A methionine, the second of two side by side on a strand of the target, lies at the heart of the site, between a helix bearing lysines and a loop rich in glycine. The target is 1-deoxy-D-xylulose-5-phosphate synthase from Lactobacillus, possibly just one domain of it.

Target sequence: MQRAFDQLSHDVAANDLPVVMMVAGGGISGTSKTHLGIFDQVMISNLPNWIYLAPTNLAEEKAMMKWAIKQRKHPAAIKMPTKAVPENGDAQADYSKIKYQIKPGKDVAVLALGDMYAMLGEKVAHELGATLVNPVSANILDKDALDKLAKENKVIITIEDNVLDGGFGEKVASYLGDQDVKVLNYGQKRVYTDQTPLKDILKDNRLTVEQIVEDVKNA

Starting sequence of the 64-residue minibinder: GSSEALEFFLDILLDEDGEIDKDEFFDEDDDDDDDFIIIVVDPDDGISIYLLVNKNDIKFIAAF

A model of the two together, with the target as the first chain:
Amino acid sequence: MQRAFDQLSHDVAANDLPVVMMVAGGGISGTSKTHLGIFDQVMISNLPNWIYLAPTNLAEEKAMMKWAIKQRKHPAAIKMPTKAVPENGDAQADYSKIKYQIKPGKDVAVLALGDMYAMLGEKVAHELGATLVNPVSANILDKDALDKLAKENKVIITIEDNVLDGGFGEKVASYLGDQDVKVLNYGQKRVYTDQTPLKDILKDNRLTVEQIVEDVKNA
Amino acid sequence: GSSEALEFFLDILLDEDGEIDKDEFFDEDDDDDDDFIIIVVDPDDGISIYLLVNKNDIKFIAAF
Repeated sequence: MQRAFDQLSHDVAANDLPVVMMVAGGGISGTSKTHLGIFDQVMISNLPNWIYLAPTNLAEEKAMMKWAIKQRKHPAAIKMPTKAVPENGDAQADYSKIKYQIKPGKDVAVLALGDMYAMLGEKVAHELGATLVNPVSANILDKDALDKLAKENKVIITIEDNVLDGGFGEKVASYLGDQDVKVLNYGQKRVYTDQTPLKDILKDNRLTVEQIVEDVKNA
Repeated sequence: GSSEALEFFLDILLDEDGEIDKDEFFDEDDDDDDDFIIIVVDPDDGISIYLLVNKNDIKFIAAF
């Protein structure tokens, strides 16, 4: 992706070209530091006109692809999950306006992006009795949903399969910054890892059910 | 990887006979404005593949 960034920013974003991009890898992994794919979300998410979609299940991925092909208006990126996801779940016919998919709970809202939804989001929300949110997009916020969640909950957490800096969690925290809610962001710190076991990377970044539940209870 | 992404894309684009599903994805009227580009990016390999899709075929444009 880094080699194509000049074209993605100048040719596609500046001209609002209706390309469909599949991100066929990436996310938090134990690979070498020269092959880390934790930057692609932030590279695309911060370009004008791009819509970055992060499916939580295979049905949602198919729906997002079909929508992206049909819409012919804006450049759209779809993250292919790199971690296990269920075959079925949320899926919408139209992604031109981002709508959060919400399973209600109490006092805490868990916004888990993409493949983090099944891996961590569902489990954390279950342990806390929390509201579970599929936020659908890394870069387009459902502001009406966020305003409601901020009024109904003491703590909002975000979970993403990427670097935190410039990411989804920071966008949520920036939007909610004038509201009476505590926002905790979970993702990878902006450091290089080199052939480190995935479970050690997850633990070092507090990306485990136990660590997130502990942090939320102490918030 | 890029090959799995291409297979997923083709499974969506093609009908049961292996033909482009024109009725779902293309307007029958006039046709040059209905083409689209698909980019397949593998962040782990640093490869980007560009394909031009029209109602009749899929053309390789470039790789970086």

Nothing here is measured: the structures are computed, and each change in binding reflects how a prediction rates the mutant's interface.

The binder's first strand pairs with the target backbone at Val20, Met22 and Ala24. Its first helix lays Phe8, Phe9 and Ile12 against the target's Met22 and neighbouring helix, while an acidic loop faces the target's Lys66, Lys70 and Arg72. Each mutant is made from the current lead, the best design so far, and compared with it.

What happens when the binder has arginine in place of Asp34 and phenylalanine in place of Pro43? The predicted effect is negative, so the starting design remains the lead. In the binder's loop, Asp34 forms a salt bridge with the target's Arg72, whereas arginine rests against it, like charge beside like. Phe43 gains a backbone hydrogen bond to the target's Ala24 but loses proline's contact with Val23. Either substitution, or their combination, could be responsible.

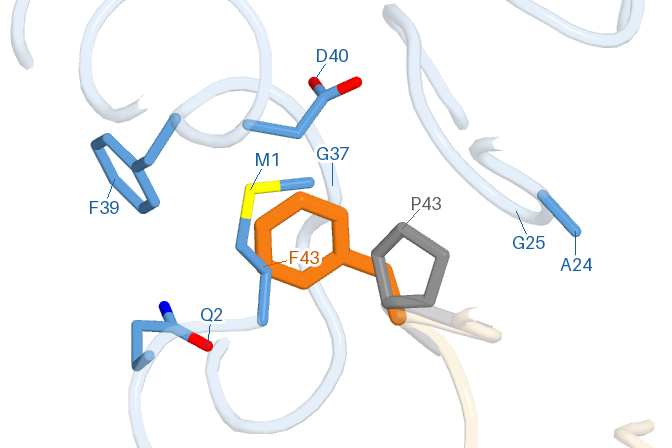
Phenylalanine in place of Pro43 near the target's Met1, Ala24, Gly25 and Asp40, with the old side chain gray, the new one orange and target residues blue. Dashes in these pictures mark polar contacts in a single prediction; the discussion ignores those that don't recur across predictions.

How does the binder fare with glutamate in place of each of Asp35, Val40 and Tyr50? It scores far below the current lead, with no reliable placement on the target. Asp35 only grazes the target's Arg72, and Tyr50 hydrogen-bonds to the target's Gln7. Val40 sits in the pairing strand, close to the target's Met22 and Ala24, where a charge would plausibly be hard to accommodate.

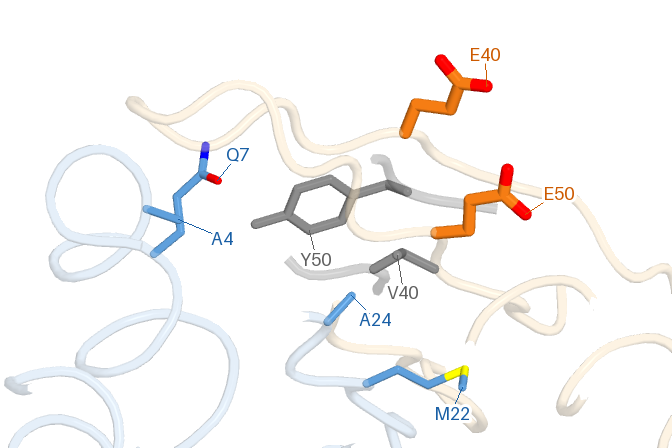
Glutamate in place of Tyr50 and Val40, laid onto the earlier pose, near the target's Ala4, Gln7, Met22 and Ala24.

What comes of valine in place of Glu24 and alanine in place of Phe26? The predicted effect is strongly negative, and the binder's position becomes uncertain. Valine cannot make Glu24's salt bridges to the target's Lys66 and Lys70. Phe26 hardly reaches the target, though its ring may help shape the binder's loop.

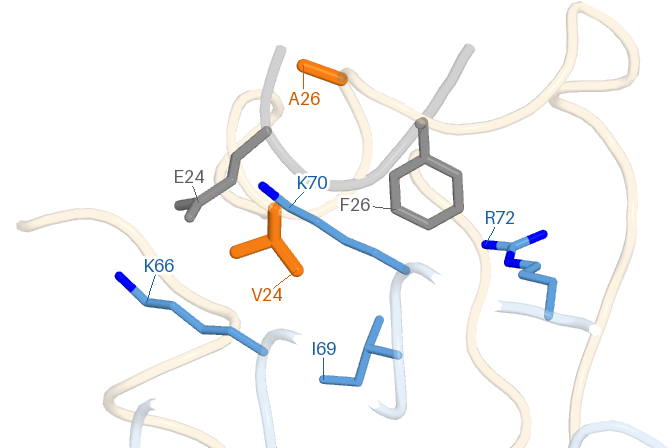
Valine in place of Glu24 and alanine in place of Phe26, with the target's Lys66, Ile69, Lys70 and Arg72.

Where does lysine in place of Phe9, with valine in place of Ile37, leave the binder? Far below the current lead, and without a dependable pose. From the helix, Phe9 nestles among the target's Met22, Met65 and Ile69, an oily patch that offers a charge no partner. That seems the likelier problem, since valine only shortens a strand side chain lying on the target's Val19.

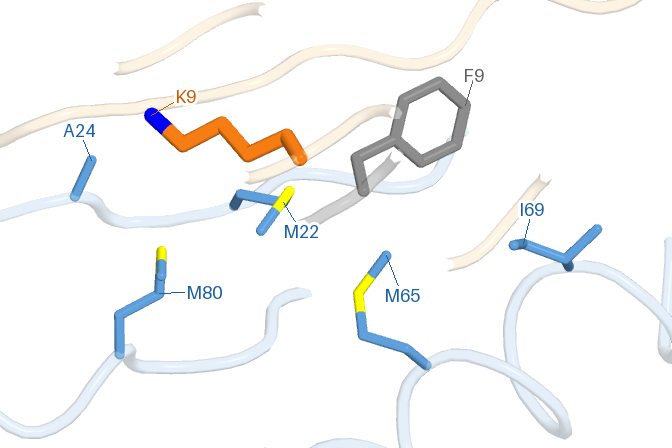
Lysine in place of Phe9, laid onto the earlier pose, with the target's Met22, Met65, Ile69 and Met80.

What follows from proline in place of Glu4, threonine in place of Phe8 and glutamine in place of Tyr50? This mutant scores below the current lead. Phe8 spreads across the target's Met22, Glu61, Lys62, Met65 and Met80, while the smaller threonine reaches only Leu58. Gln50 loses the hydrogen bond to the target's Gln7. Pro4 makes no lasting contact and may disturb the binder's helix.

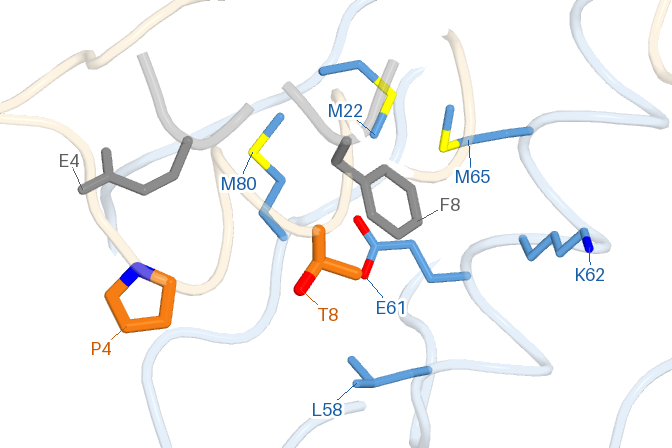
Threonine in place of Phe8 and proline in place of Glu4, with the target's Met22, Leu58, Glu61, Met65 and Met80.

What about valine in place of Phe36 and phenylalanine in place of Pro43? The predicted effect is positive, and both substitutions enter the current lead. Val36, on the strand, keeps contact with the target's Arg72 and gives up Ile69, which the binder's Phe26 now covers. Phe43 settles against the target's Phe5, Val23, Asp40 and Met43, with a backbone hydrogen bond to Ala24 that proline, lacking an amide hydrogen, cannot donate. The same substitution appeared in the first mutant, placed differently, so its value may depend on its companions.

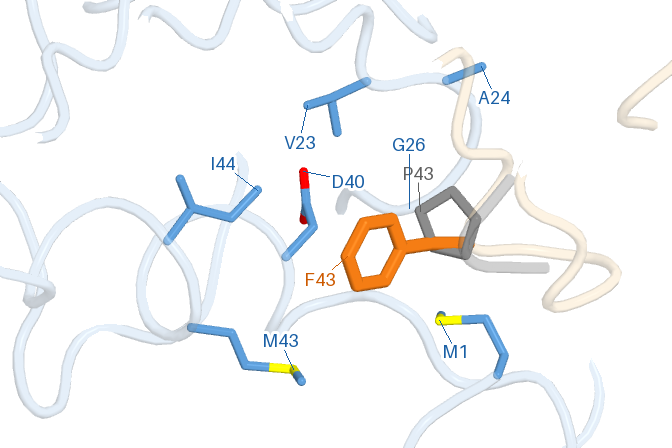
Phenylalanine in place of Pro43, with the target's Val23, Ala24, Asp40, Met43 and Ile44.

How do tyrosine in place of Phe26, glutamate in place of Ile38 and threonine in place of Ile39 play out? The mutant scores far below the current lead and has no trustworthy docked position. Phe26 and Ile38 both cover the target's Ile69, while Ile39 lies on its Leu8 and Met21 and pairs with its backbone. All three replacements add polarity to hydrophobic contacts, a likely reason for the drop.

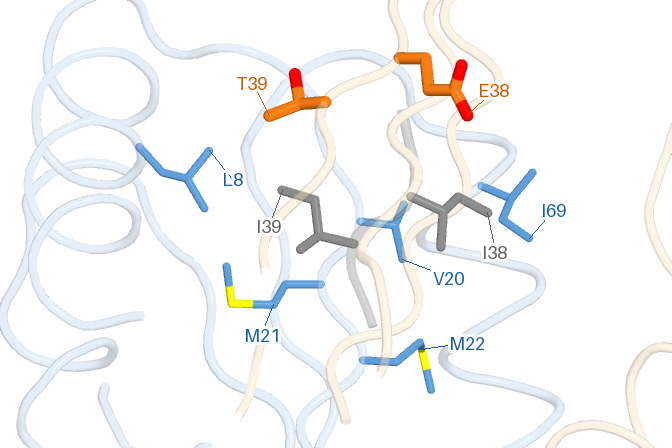
Threonine in place of Ile39 and glutamate in place of Ile38, laid onto the earlier pose, with the target's Leu8, Val20, Met21, Met22 and Ile69.

What is the result of tryptophan in place of Phe25, tyrosine in place of Asp35 and glutamate in place of Asp42? The predicted effect is neutral, and none is kept. The larger loop ring retains the target's Met65, Lys66 and Ile69 and adds Lys62. Tyr35 holds no contact, and Glu42 touches the target's Ala24 as aspartate does. Position 25 appears to have room for a bigger aromatic.

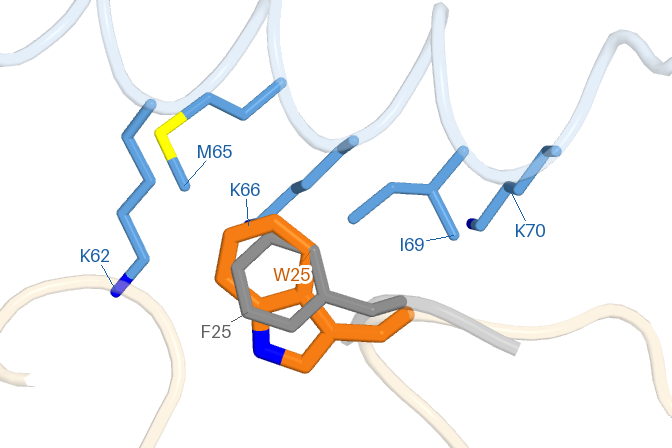
Tryptophan in place of Phe25, with the target's Lys62, Met65, Lys66 and Ile69.

What does arginine in place of both Phe8 and Asp34 do? It scores above the current lead, and both arginines are carried forward. Arg8 gives up the target's Leu58 and Glu61 but stays on Met80 and hydrogen-bonds to the backbone of Pro81. Arg34 trades the salt bridge with the target's Arg72 for side-chain packing and a hydrogen bond to the backbone of Lys70. Arginine's reach to these backbone groups may outweigh the nearby like charge.

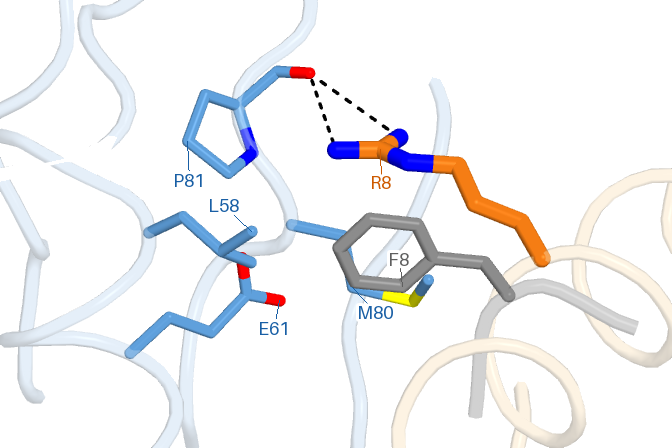
Arginine in place of Phe8, with the target's Leu58, Glu61, Met80 and Pro81.

How does a mutant with asparagine in place of Ile12, tryptophan in place of Arg34 and phenylalanine in place of Val41 compare? Its predicted effect is negative. Asn12 loses the target's Leu58 and puts a polar group against Met65. Trp34 still leans on the target's Arg72 but drops the bond to Lys70. Phe41 keeps the strand pairing, yet leaves the target's Met21 and Val23 for Met1 and Phe5, perhaps because it is too bulky for valine's spot.

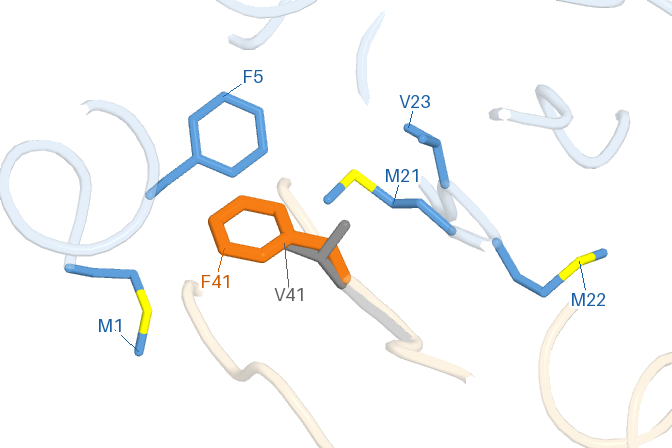
Phenylalanine in place of Val41, with the target's Met1, Phe5, Met21 and Val23.

What happens with valine in place of Asp42, arginine in place of Phe43 and valine in place of Tyr50? The design scores far below the current lead. Arg43 gains a salt bridge with the target's Asp40 and a hydrogen bond to the backbone of Leu36, but abandons Phe5, Val23, Met43 and Ile44. Val42 and Val50 draw back from the target's Ala24 and Leu8, respectively. The new polar bonds apparently cannot repay the lost packing.

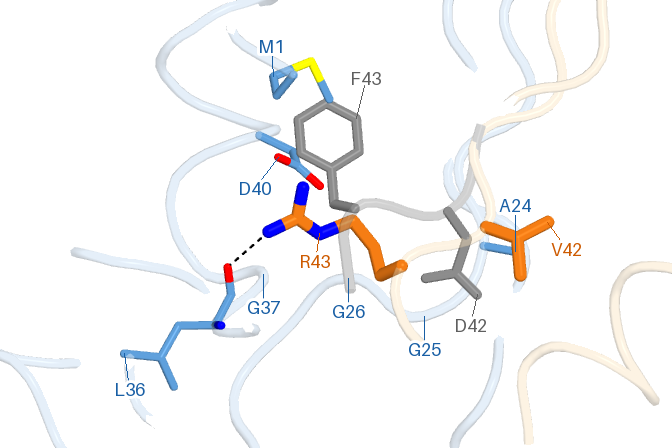
Arginine in place of Phe43 and valine in place of Asp42, with the target's Ala24, Gly25, Leu36 and Asp40.

And threonine in place of Asp42, with glutamate in place of Asp44? The predicted effect is sharply negative. Thr42 only skims the target's Ala24. Asp44 rests on the target's Gly25 and hydrogen-bonds to the backbone of Gly26, whereas the longer glutamate merely brushes His35. These modest losses do not fully explain so large a fall.

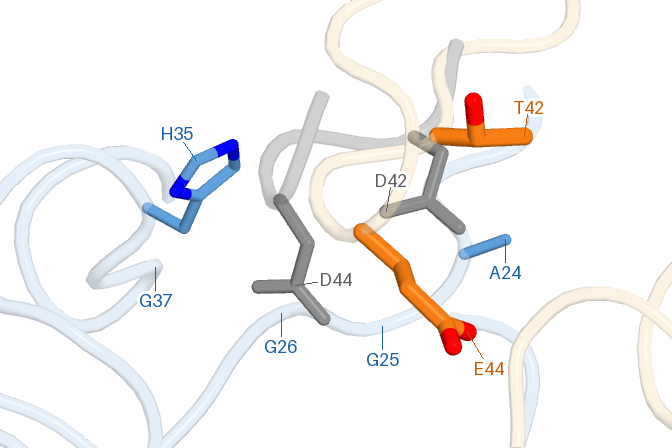
Glutamate in place of Asp44 and threonine in place of Asp42, with the target's Ala24, Gly25, Gly26 and His35.

What do leucine in place of Phe26 and isoleucine in place of Phe43 bring? A mutant that scores far below the current lead. Leu26 slips off the target's Ile69. Ile43 keeps the target's Val23, Asp40 and the bond to Ala24, but misses Phe5, Met43 and Ile44. Both replacements are hydrophobic, which suggests that a ring's size and shape matter at one or both positions.

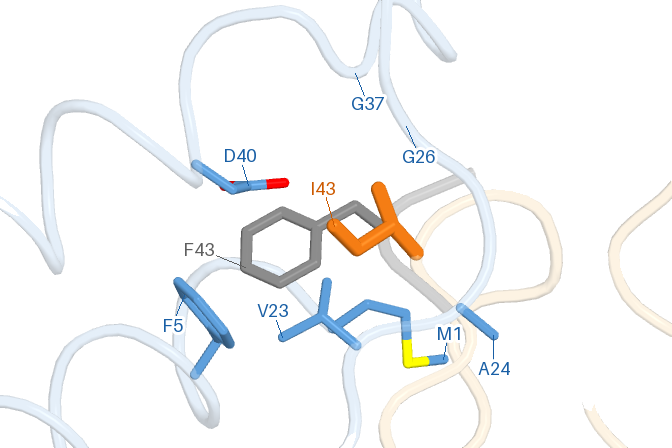
Isoleucine in place of Phe43, with the target's Phe5, Val23, Ala24 and Asp40.

How does the binder respond to phenylalanine in place of Leu13, lysine in place of Glu19 and threonine in place of Glu24? The predicted effect is positive, and all three join the current lead. From the helix, Phe13 reaches the target's Ile69, where leucine has no steady contact. Thr24 touches the target's Lys62 just as glutamate does, and position 19 stays clear of the target. The added ring is the most visible explanation, though it is not tested alone.

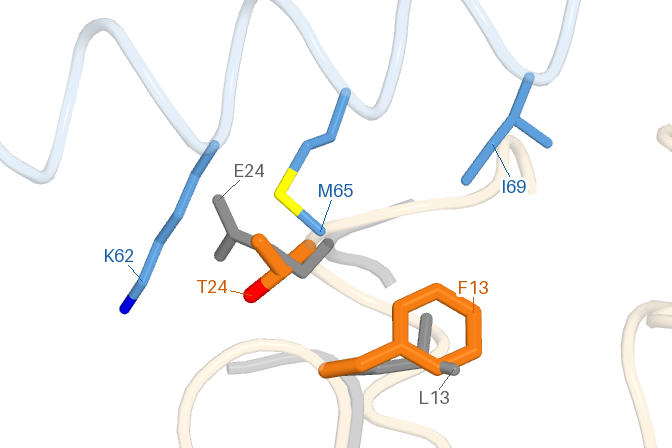
Threonine in place of Glu24 and phenylalanine in place of Leu13, with the target's Lys62, Met65 and Ile69.

What is the effect of proline in place of Asp35 and leucine in place of Ile37? The mutant scores about level with the current lead and is not adopted. Pro35 preserves the loop's hydrogen bond to the target's Arg72, which uses the binder's backbone. Leu37, the same size as isoleucine, still lies on the target's Val19 and pairs with Val20.

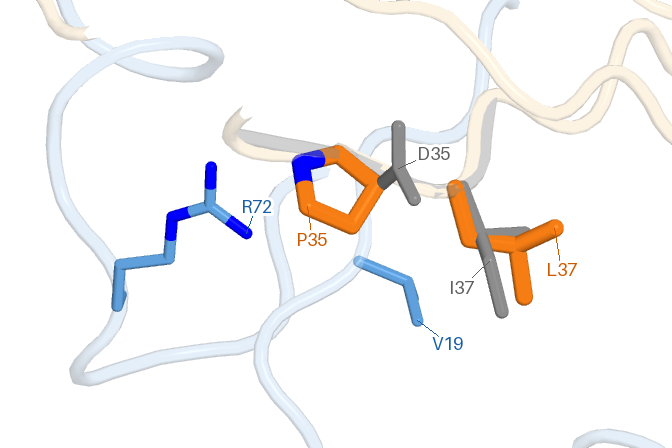
Leucine in place of Ile37 and proline in place of Asp35, with the target's Val19 and Arg72.

What of serine in place of Phe25 and phenylalanine in place of Ile37? The predicted effect is heavily negative, and no convincing pose emerges. Serine is probably too small and polar to cover the target's Lys62 and Met65 as Phe25 does. A ring at position 37 may also crowd the strand pairing beside the target's Val19.

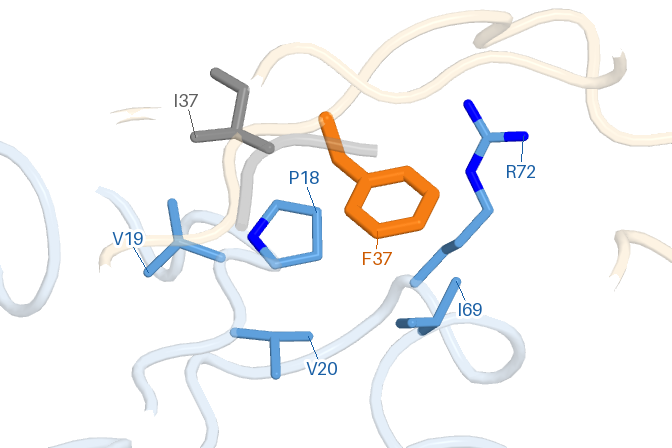
Phenylalanine in place of Ile37, with the target's Pro18, Val19, Val20 and Ile69.

Where do leucine in place of Phe13, methionine in place of Asp27 and asparagine in place of Phe43 put the design? It scores far below the current lead. Leu13 touches the target's Met65 instead of Ile69, and Met27 forfeits the loop's salt bridges to the target's Lys66 and Lys70. Asn43 bonds to the backbone of the target's Ala24 but leaves Met1, Val23, Asp40 and Ile44. Each loss could contribute.

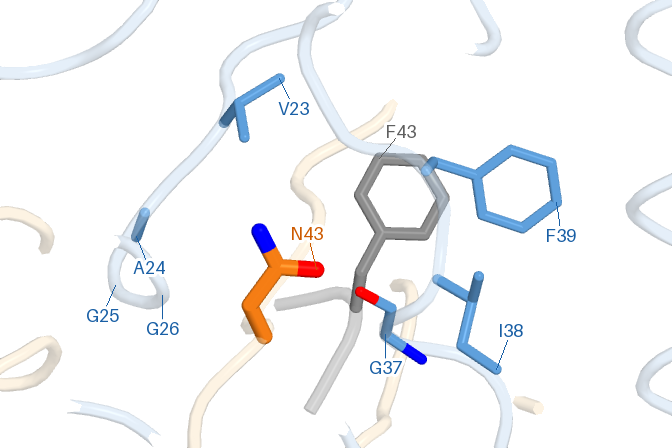
Asparagine in place of Phe43, with the target's Val23, Ala24 and Gly25.

The best design overall carries Arg8, Phe13, Lys19, Thr24, Arg34, Val36 and Phe43. It scores far above the starting design, and its interface is predicted with confidence.

Final sequence: GSSEALERFLDIFLDEDGKIDKDTFFDEDDDDDRDVIIIVVDFDDGISIYLLVNKNDIKFIAAF

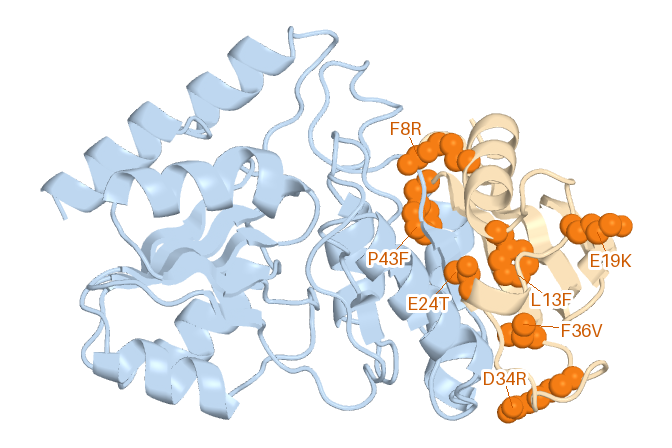
The final complex, with the target pale blue, the binder pale orange and the side chains that differ from the start as orange spheres.

Because the substitutions come in groups, preferences at single positions are inferences. The predictions favor a binder strand paired with the target's Val20, Met22 and Ala24, with aliphatic side chains at binder positions 37, 38, 39 and 41. They favor hydrophobic cover for the target's Met22, Met65 and Ile69, supplied by the binder's Phe9, Ile12, Phe13, Phe26 and an aromatic at 25. They also favor phenylalanine at binder position 43, against the target's Val23 and Ile44: every mutant that removes it scores far below its lead.

Around the rim, the preferred design has arginines at 8 and 34 that reach the target's backbone, aspartates at 27 and 30 facing its lysines, and aspartates at 42 and 44 near its glycine-rich loop. The predictions argue against charged or small polar residues on the hydrophobic patches, rings at binder positions 37 and 41, and giving up aromatic packing for a salt bridge.